# Mutating a minibinder against the enamine deaminase RidA

Target, RidA from the Terrabacteria group: MNQNIKLLRNSNLADVSYAYASEIAEGSKIYHLAGACPLDRDGKVPENLSIGEQATLCVENIQSVLAQIGATLKDIAYTRVLVATQDRDDLVEAWHAYEAFMGEHDAPSTLHGVTVLGYPNQKVEIEVVVAIK

Starting binder: GYRIEYALSFSGNLVIYLADGMRATVQIKLNIGDDTPEEALRRIDAAIDAEAAELDDEEARRLLRALKSDEELKRRVRRVKQ

In silico complex, binder last:
Amino acid sequence: MNQNIKLLRNSNLADVSYAYASEIAEGSKIYHLAGACPLDRDGKVPENLSIGEQATLCVENIQSVLAQIGATLKDIAYTRVLVATQDRDDLVEAWHAYEAFMGEHDAPSTLHGVTVLGYPNQKVEIEVVVAIK
Amino acid sequence: GYRIEYALSFSGNLVIYLADGMRATVQIKLNIGDDTPEEALRRIDAAIDAEAAELDDEEARRLLRALKSDEELKRRVRRVKQ
């Protein structure tokens, strides 16, 4: 069991699908990961991915970085999910795909619609902060 | 109510989940990157049957089983294996 990150609840606030805060244990190494884009190995965003599938690929690319530093998704302290859309349903789709990977580790998160993301075809980007000992 | 959704990446990671509002509950998680298309489809069908047998909620069970007939999912599985 990883006790490096404590997820904080608040019974005075709405019951939501994420913790309201995370506490990082003293002495932890903190990694700010680059925003994960849904890139394949050729550096392209595949044309036929749904919003949820782009989110899935973002998380997979995050997992590759986590493996390199000896971390797992349970070491994520904070997440920002960005979706290039004006449609709230697209935000929800990206969120569902992301949350499905996180399981019970519902780290504090934000979910934003944005005008455009940096790569051609890119509709999703996921930024994470990670803490390990 | 519930909706059944899935995400399948080109690297072969498949996640099938029940969505209810902003909450998603993973029902099935498979990596099919090393499977032939026929093996992948068999593993997906078997996983659906196994998970549906564990569900108490009749509507959730029905929605999950309906994925066995989802032509878009089958098309995506075959494309991953090319």
């Amino acid at each position: 069991m990883n006790q490096n990150i404590k997820l904080l609840r608040n019974s005075n606030l709405a019951d939501v699908s994420y913790a309201y805060a995370s506490e990082i244990a003293e002495g932890s190494k903190i990694y700010h990961l680059a925003g994960a884009c849904p890139l394949d190995r050729d550096g392209k965003v595949p044309e036929n991915l749904s919003i949820g599938e782009q989110a899935t690929l973002c998380v997979e690319n995050i997992q590759s970085v986590l493996a390199q530093i000896g971390a797992t998704l349970k070491d994520i302290a904070y997440t920002r999910v960005l979706v290039a859309t004006q449609d709230r349903d697209d935000l929800v789709e990206a969120w569902h795909a992301y949350e499905a990977f996180m399981g019970e580790h519902d780290a504090p998160s934000t979910l934003h619609g944005v005008t455009v993301l940096g790569y051609p075809n890119q509709k999703v980007e996921i930024e994470v902060v990670v803490a390990i000992k | 109510g519930y909706r059944i959704e899935y995400a399948l990446s080109f690297s072969g990671n498949l996640v099938i989940y029940l969505a209810d509002g902003m909450r998603a509950t993973v029902q099935i998680k498979l990596n099919i990157g090393d499977d032939t298309p026929e093996e992948a489809l068999r593993r997906i069908d078997a996983a659906i049957d196994a998970e549906a047998a564990e569900l108490d909620d009749e509507e959730a069970r029905r929605l999950l089983r309906a994925l066995k007939s989802d032509e878009e999912l089958k098309r995506r599985v075959r494309r991953v294996k090319q």

All structures and binding effects described here were inferred by computation, not measured.

1. The first variant carried Ala24→Leu in the binder's third strand. The starting design could not be placed reliably on the target, so Ala24 had no assignable contacts. Predicted binding was reduced, and the starting design remained the current lead. The variant's placement was also uncertain, leaving the result unexplained.

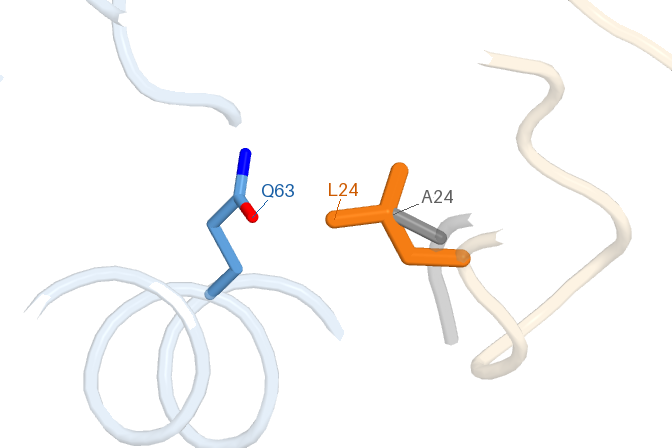
Ala24→Leu near target Gln63, with the old binder laid onto the new pose (old side chain gray, new one orange, target residues blue). Each close-up shows one of several predicted models, with close polar atoms joined by dashes; the discussion ignores those that don't recur across predictions.

2. Ala7→Glu/Val15→Ile/Met22→Ala altered the first strand, the second strand and a loop, none with known target partners. By the model, this variant was less likely to bind, and it was dropped. It had no dependable pose from which to infer a cause.

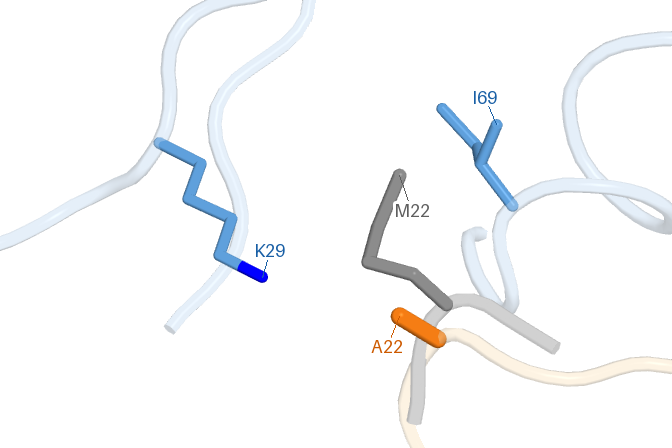
Met22→Ala near target Lys29 and Ile69, with the old binder laid onto the new pose.

3. Phe10→Pro/Asp20→Glu/Arg76→Lys changed a loop, the second strand and the third helix, again without established contacts. Predicted binding was greatly improved, and this variant became the current lead. A defined interface emerged: binder Pro10 rested against target Leu49, and binder Lys76 formed a salt bridge with target Glu53, while binder Glu20 made no consistent contact. Proline may have stiffened the loop in a useful shape, but the mutations' separate contributions were unknown.

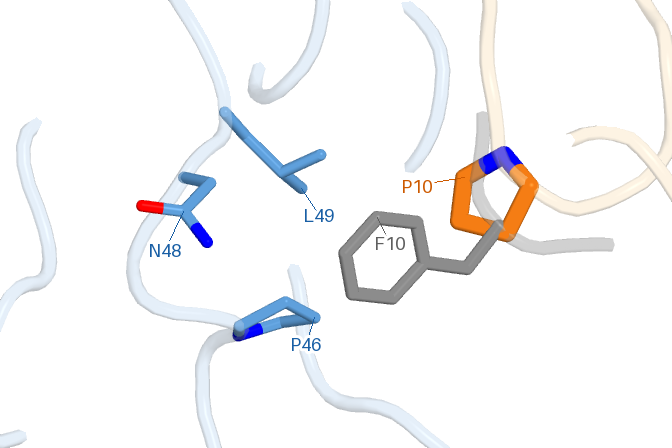
Phe10→Pro with target Pro46, Asn48 and Leu49.

4. Met22→Ile/Gln27→Lys replaced a loop methionine nestled against target Val92, Trp95 and Leu111, and a third-strand glutamine hydrogen-bonded to target Glu99. Predicted affinity was lower, so neither mutation was kept. The lysine formed a salt bridge with Glu99, and the isoleucine gained a backbone hydrogen bond to target His96 but packed only against Trp95. Binder Ala19 also lost His96. Methionine's longer, flexible side chain probably fitted the hydrophobic patch better.

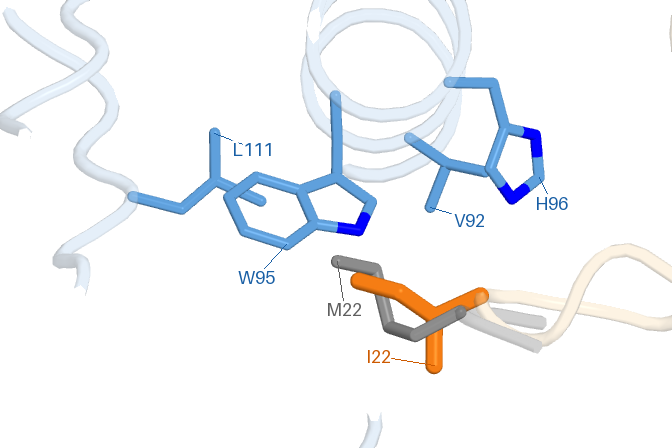
Met22→Ile with target Val92, Trp95, His96 and Leu111.

5. Gln27→Tyr/Ala66→Arg exchanged the same glutamine, the partner of target Glu99, and a second-helix alanine with no lasting target contact. The pair was expected to enhance affinity and joined the current lead. Binder Tyr27 hydrogen-bonded to target His96 and lay against His96, Glu99 and Ala100, while binder Glu5 no longer sat close to the like-charged target Glu93. Because the arginine made no stable contact, tyrosine's broad ring and hydroxyl were the likelier cause, although neither mutation was tested alone.

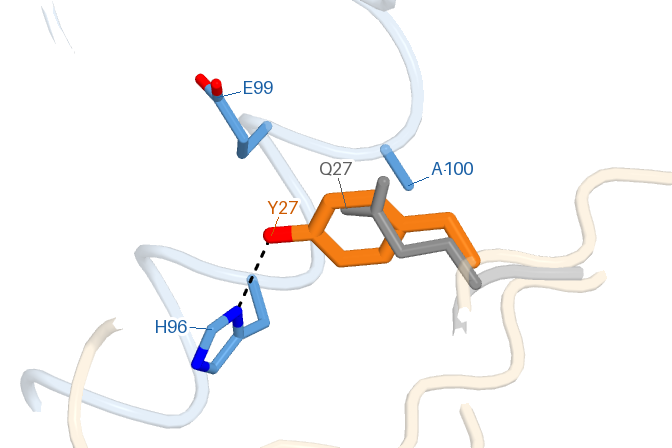
Gln27→Tyr with target His96, Glu99 and Ala100.

6. Ser11→His/Asn13→Lys/Tyr27→Lys replaced that tyrosine along with a loop serine and a second-strand asparagine, both hydrogen-bonded to target Glu60. The asparagine also touched target Phe101. The model rated this variant far less likely to bind, and it was discarded. No reliable pose remained, suggesting that positive charge near target glutamates could not substitute for compact hydrogen-bonding groups and aromatic packing.

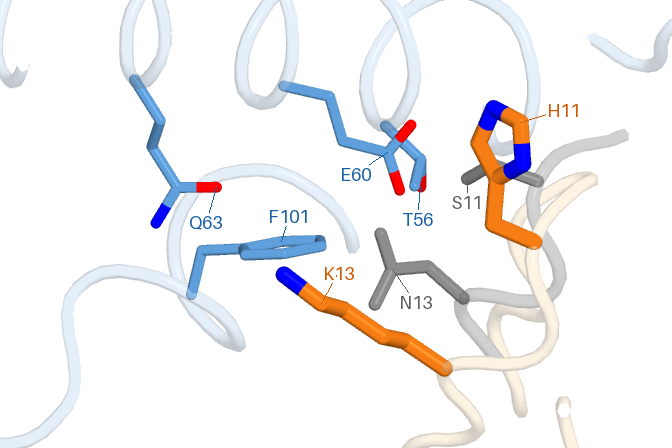
Ser11→His/Asn13→Lys with target Thr56, Glu60, Gln63 and Phe101.

7. Lys29→Arg changed a third-strand residue that lay against target Phe101. Predicted affinity was much lower, and the lysine stayed. The arginine hydrogen-bonded to the backbone of target Ala100, and the binder shifted. It gained contacts with target Trp95, His96 and Ala100, but binder Arg3 lost its salt bridge to target Asp89, and binder Ala7 left target Gly52. With charge conserved, the guanidinium group's shape and hydrogen bonding probably favored a poorer arrangement.

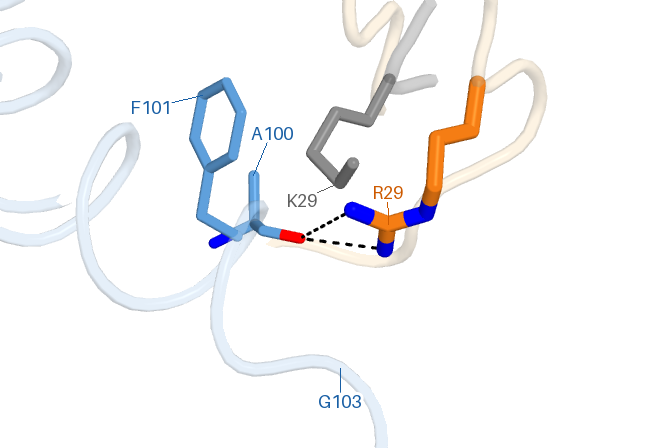
Lys29→Arg with target Ala100, Phe101 and Gly103.

8. Leu8→Asn/Tyr17→Glu/Lys29→Ser altered each strand. The leucine had made a backbone hydrogen bond to target Glu53, while the tyrosine and lysine had touched target His96 and Phe101, respectively. Predicted binding was sharply reduced, and the current lead stood. The variant could not be positioned with confidence, perhaps because these smaller polar residues offered too little nonpolar surface for the interface or the binder's own fold.

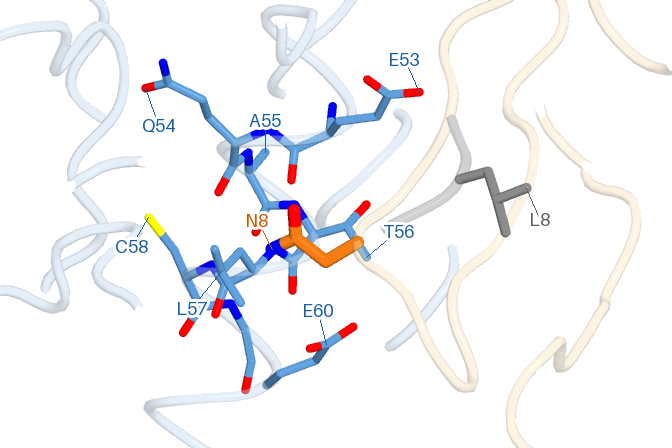
Leu8→Asn beside target residues Glu53 through Glu60, with the variant laid onto the earlier design's pose.

9. Arg23→Pro replaced a third-strand arginine that formed a salt bridge with target Asp15 and hydrogen-bonded to its backbone. The mutation was expected to reduce affinity greatly and was rejected. Proline only grazed target Ser17 and His96, binder Pro10 lost target Leu49, and binder Glu5 again approached target Glu93. Losing the Asp15 anchor was the likely cause, possibly compounded by proline distorting the strand.

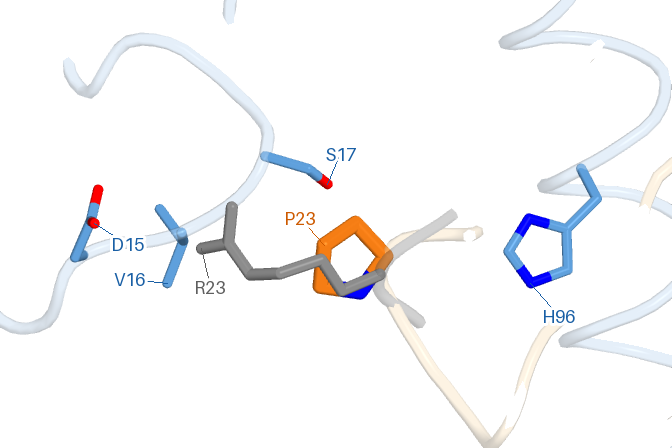
Arg23→Pro with target Asp15, Val16, Ser17 and His96.

10. Asn13→Leu/Lys29→Asp changed the residues touching target Phe101, of which the asparagine also bonded to target Glu60. By the model, binding became much less likely, and neither mutation was retained. The variant lacked a well-defined pose. Leucine's side chain could not donate a hydrogen bond, and aspartate brought negative charge toward an acidic surface, so either could have been responsible.

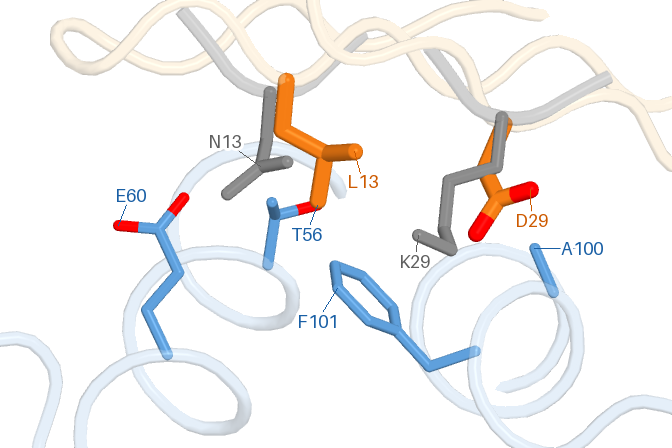
Asn13→Leu/Lys29→Asp near target Thr56, Glu60, Ala100 and Phe101, with the variant laid onto the earlier design's pose.

11. Val15→Ala shortened a second-strand side chain resting against target Ala100. Much lower predicted affinity followed, and valine was kept. Alanine scarcely reached Ala100, and the contacts elsewhere rearranged as in variant 7, again breaking the salt bridge between binder Arg3 and target Asp89. Valine's bulk probably helped seat the sheet against the target helix.

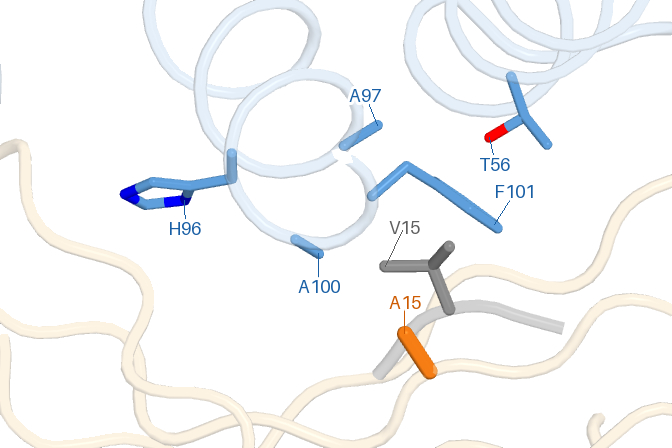
Val15→Ala with target Thr56, His96, Ala97, Ala100 and Phe101.

12. Arg23→Gln/Tyr27→Phe/Lys29→Ile remodelled the third strand, whose old residues engaged target Asp15, the patch around His96, and Phe101, respectively. Predicted binding was greatly reduced, leaving the current lead in place. No trustworthy pose emerged. Removal of the charge paired with Asp15, or of the tyrosine hydroxyl, may have contributed, but the effects could not be separated.

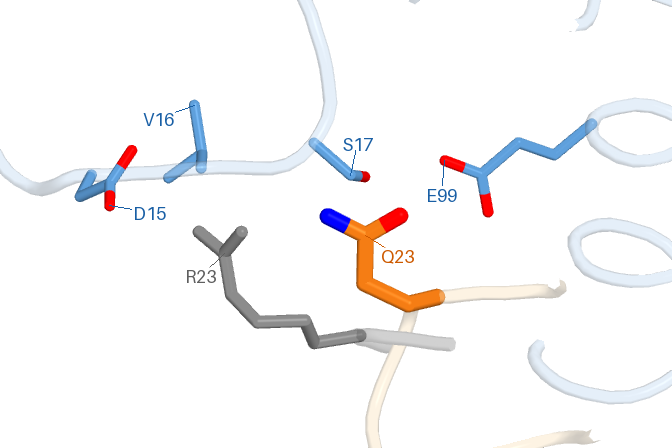
Arg23→Gln with target Asp15, Val16, Ser17 and Glu99.

13. Ala19→Val/Arg23→Tyr enlarged a second-strand residue touching target His96 and replaced the partner of target Asp15. This variant was far less likely to bind, by the model, and was set aside. Its position on the target was unresolved. Like proline and glutamine, tyrosine could not supply the salt bridge, and valine may also have crowded His96.

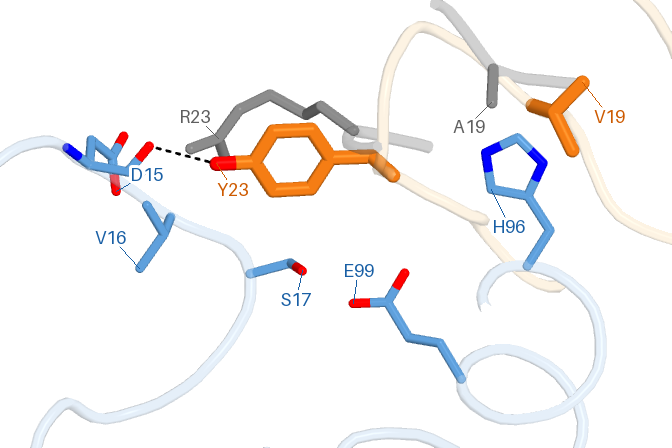
Ala19→Val/Arg23→Tyr with target Asp15, Val16, Ser17, His96 and Glu99.

14. Ser11→Lys/Tyr27→Lys replaced the serine bonded to target Glu60 and the tyrosine lying across target His96, Glu99 and Ala100. The pair was expected to reduce affinity substantially and was not carried forward. Binder Lys11 touched Glu60 without the hydrogen bond, binder Lys27 found no consistent partner, and binder Arg3 and Ala7 lost their contacts with target Asp89 and Gly52. New backbone hydrogen bonds to target Trp95 and Glu99 apparently could not compensate.

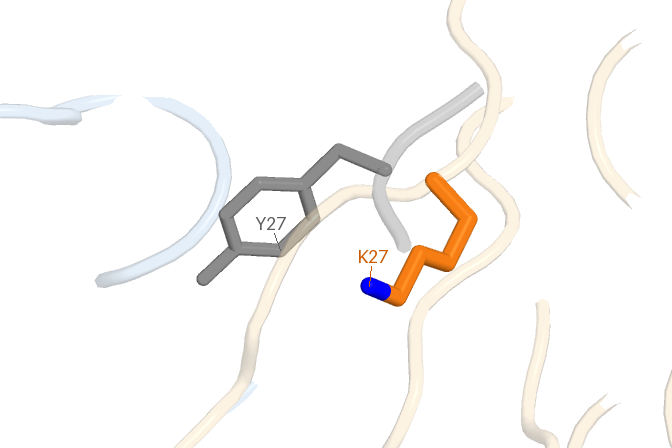
Tyr27→Lys, with the old binder laid onto the new pose and no target residue close enough to draw.

15. Glu5→Gly removed a first-strand side chain that had no persistent target contact. Predicted affinity was higher, making this variant the current lead. Glycine made no steady contact either, but binder Arg3 now packed against target Val92. The glutamate had approached target Glu93 in variants 3 and 9, so its removal may have eased repulsion or given the arginine room, though the evidence was indirect.

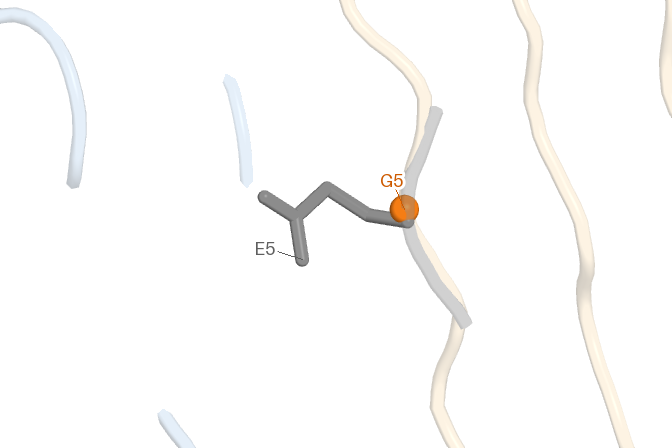
Glu5→Gly, with no target residue close enough to draw.

16. Leu8→Asp changed the first-strand residue whose backbone hydrogen-bonded to target Glu53. Predicted binding was severely reduced, and leucine was retained. The aspartate placed its negative charge near Glu53, the hydrogen bond disappeared, and binder Ser9 and Pro10 lost their packing against target Thr56 and Leu49. Repulsion probably loosened this edge of the interface, although losing leucine's hydrophobic bulk, as in variant 8, could also have mattered.

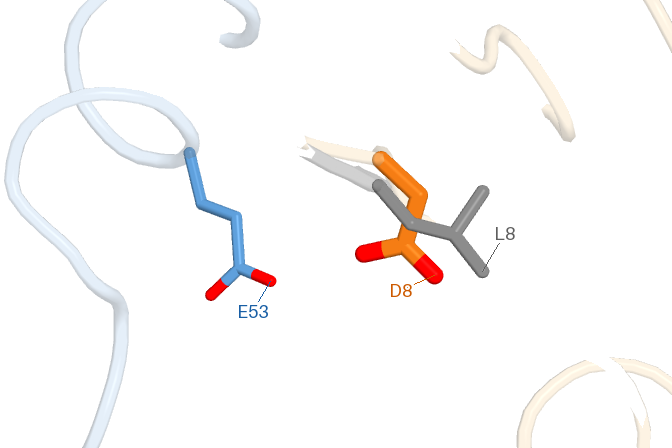
Leu8→Asp with target Glu53.

The best design overall was variant 15, which carried Glu5→Gly/Phe10→Pro/Asp20→Glu/Gln27→Tyr/Ala66→Arg/Arg76→Lys. It had a confidently modelled interface and far higher predicted affinity than the starting binder.

Final binder: GYRIGYALSPSGNLVIYLAEGMRATVYIKLNIGDDTPEEALRRIDAAIDAEAAELDDEEARRLLRRLKSDEELKRKVRRVKQ

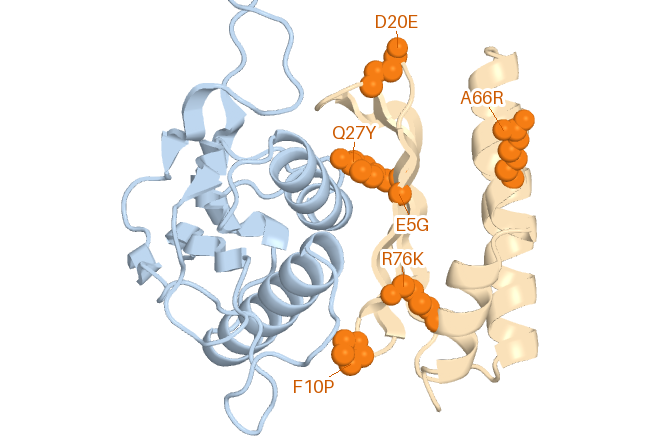
The final complex, with the target pale blue, the binder pale orange and side chains that differ from the start as orange spheres.

The predictions favored a binder that met this acidic surface with precisely placed partners: Arg3, Arg23 and Lys76 opposite target Asp89, Asp15 and Glu53, and the small hydrogen-bond donors Ser9, Ser11 and Asn13 around target Glu60. For packing, they favored a flexible, hydrophobic Met22 against target Val92, Trp95 and Leu111, an aromatic Tyr27 across target His96, Glu99 and Ala100, Val15 against target Ala100, and Lys29 against target Phe101. Binder Pro10 covered target Leu49, and binder Tyr17 and Ala19 lay against target His96. Single mutations supported keeping binder Leu8, Val15, Arg23 and Lys29, whereas the other preferences rested on combined mutations or modelled contacts alone.

The predictions disfavored acidic residues at binder positions 5 and 8, near target glutamates, as well as a smaller side chain at 15 or an uncharged one at 23. Positive charge alone was not enough: every variant with lysine at binder position 11, 13 or 27 had lower predicted affinity, as did the one with arginine in place of Lys29.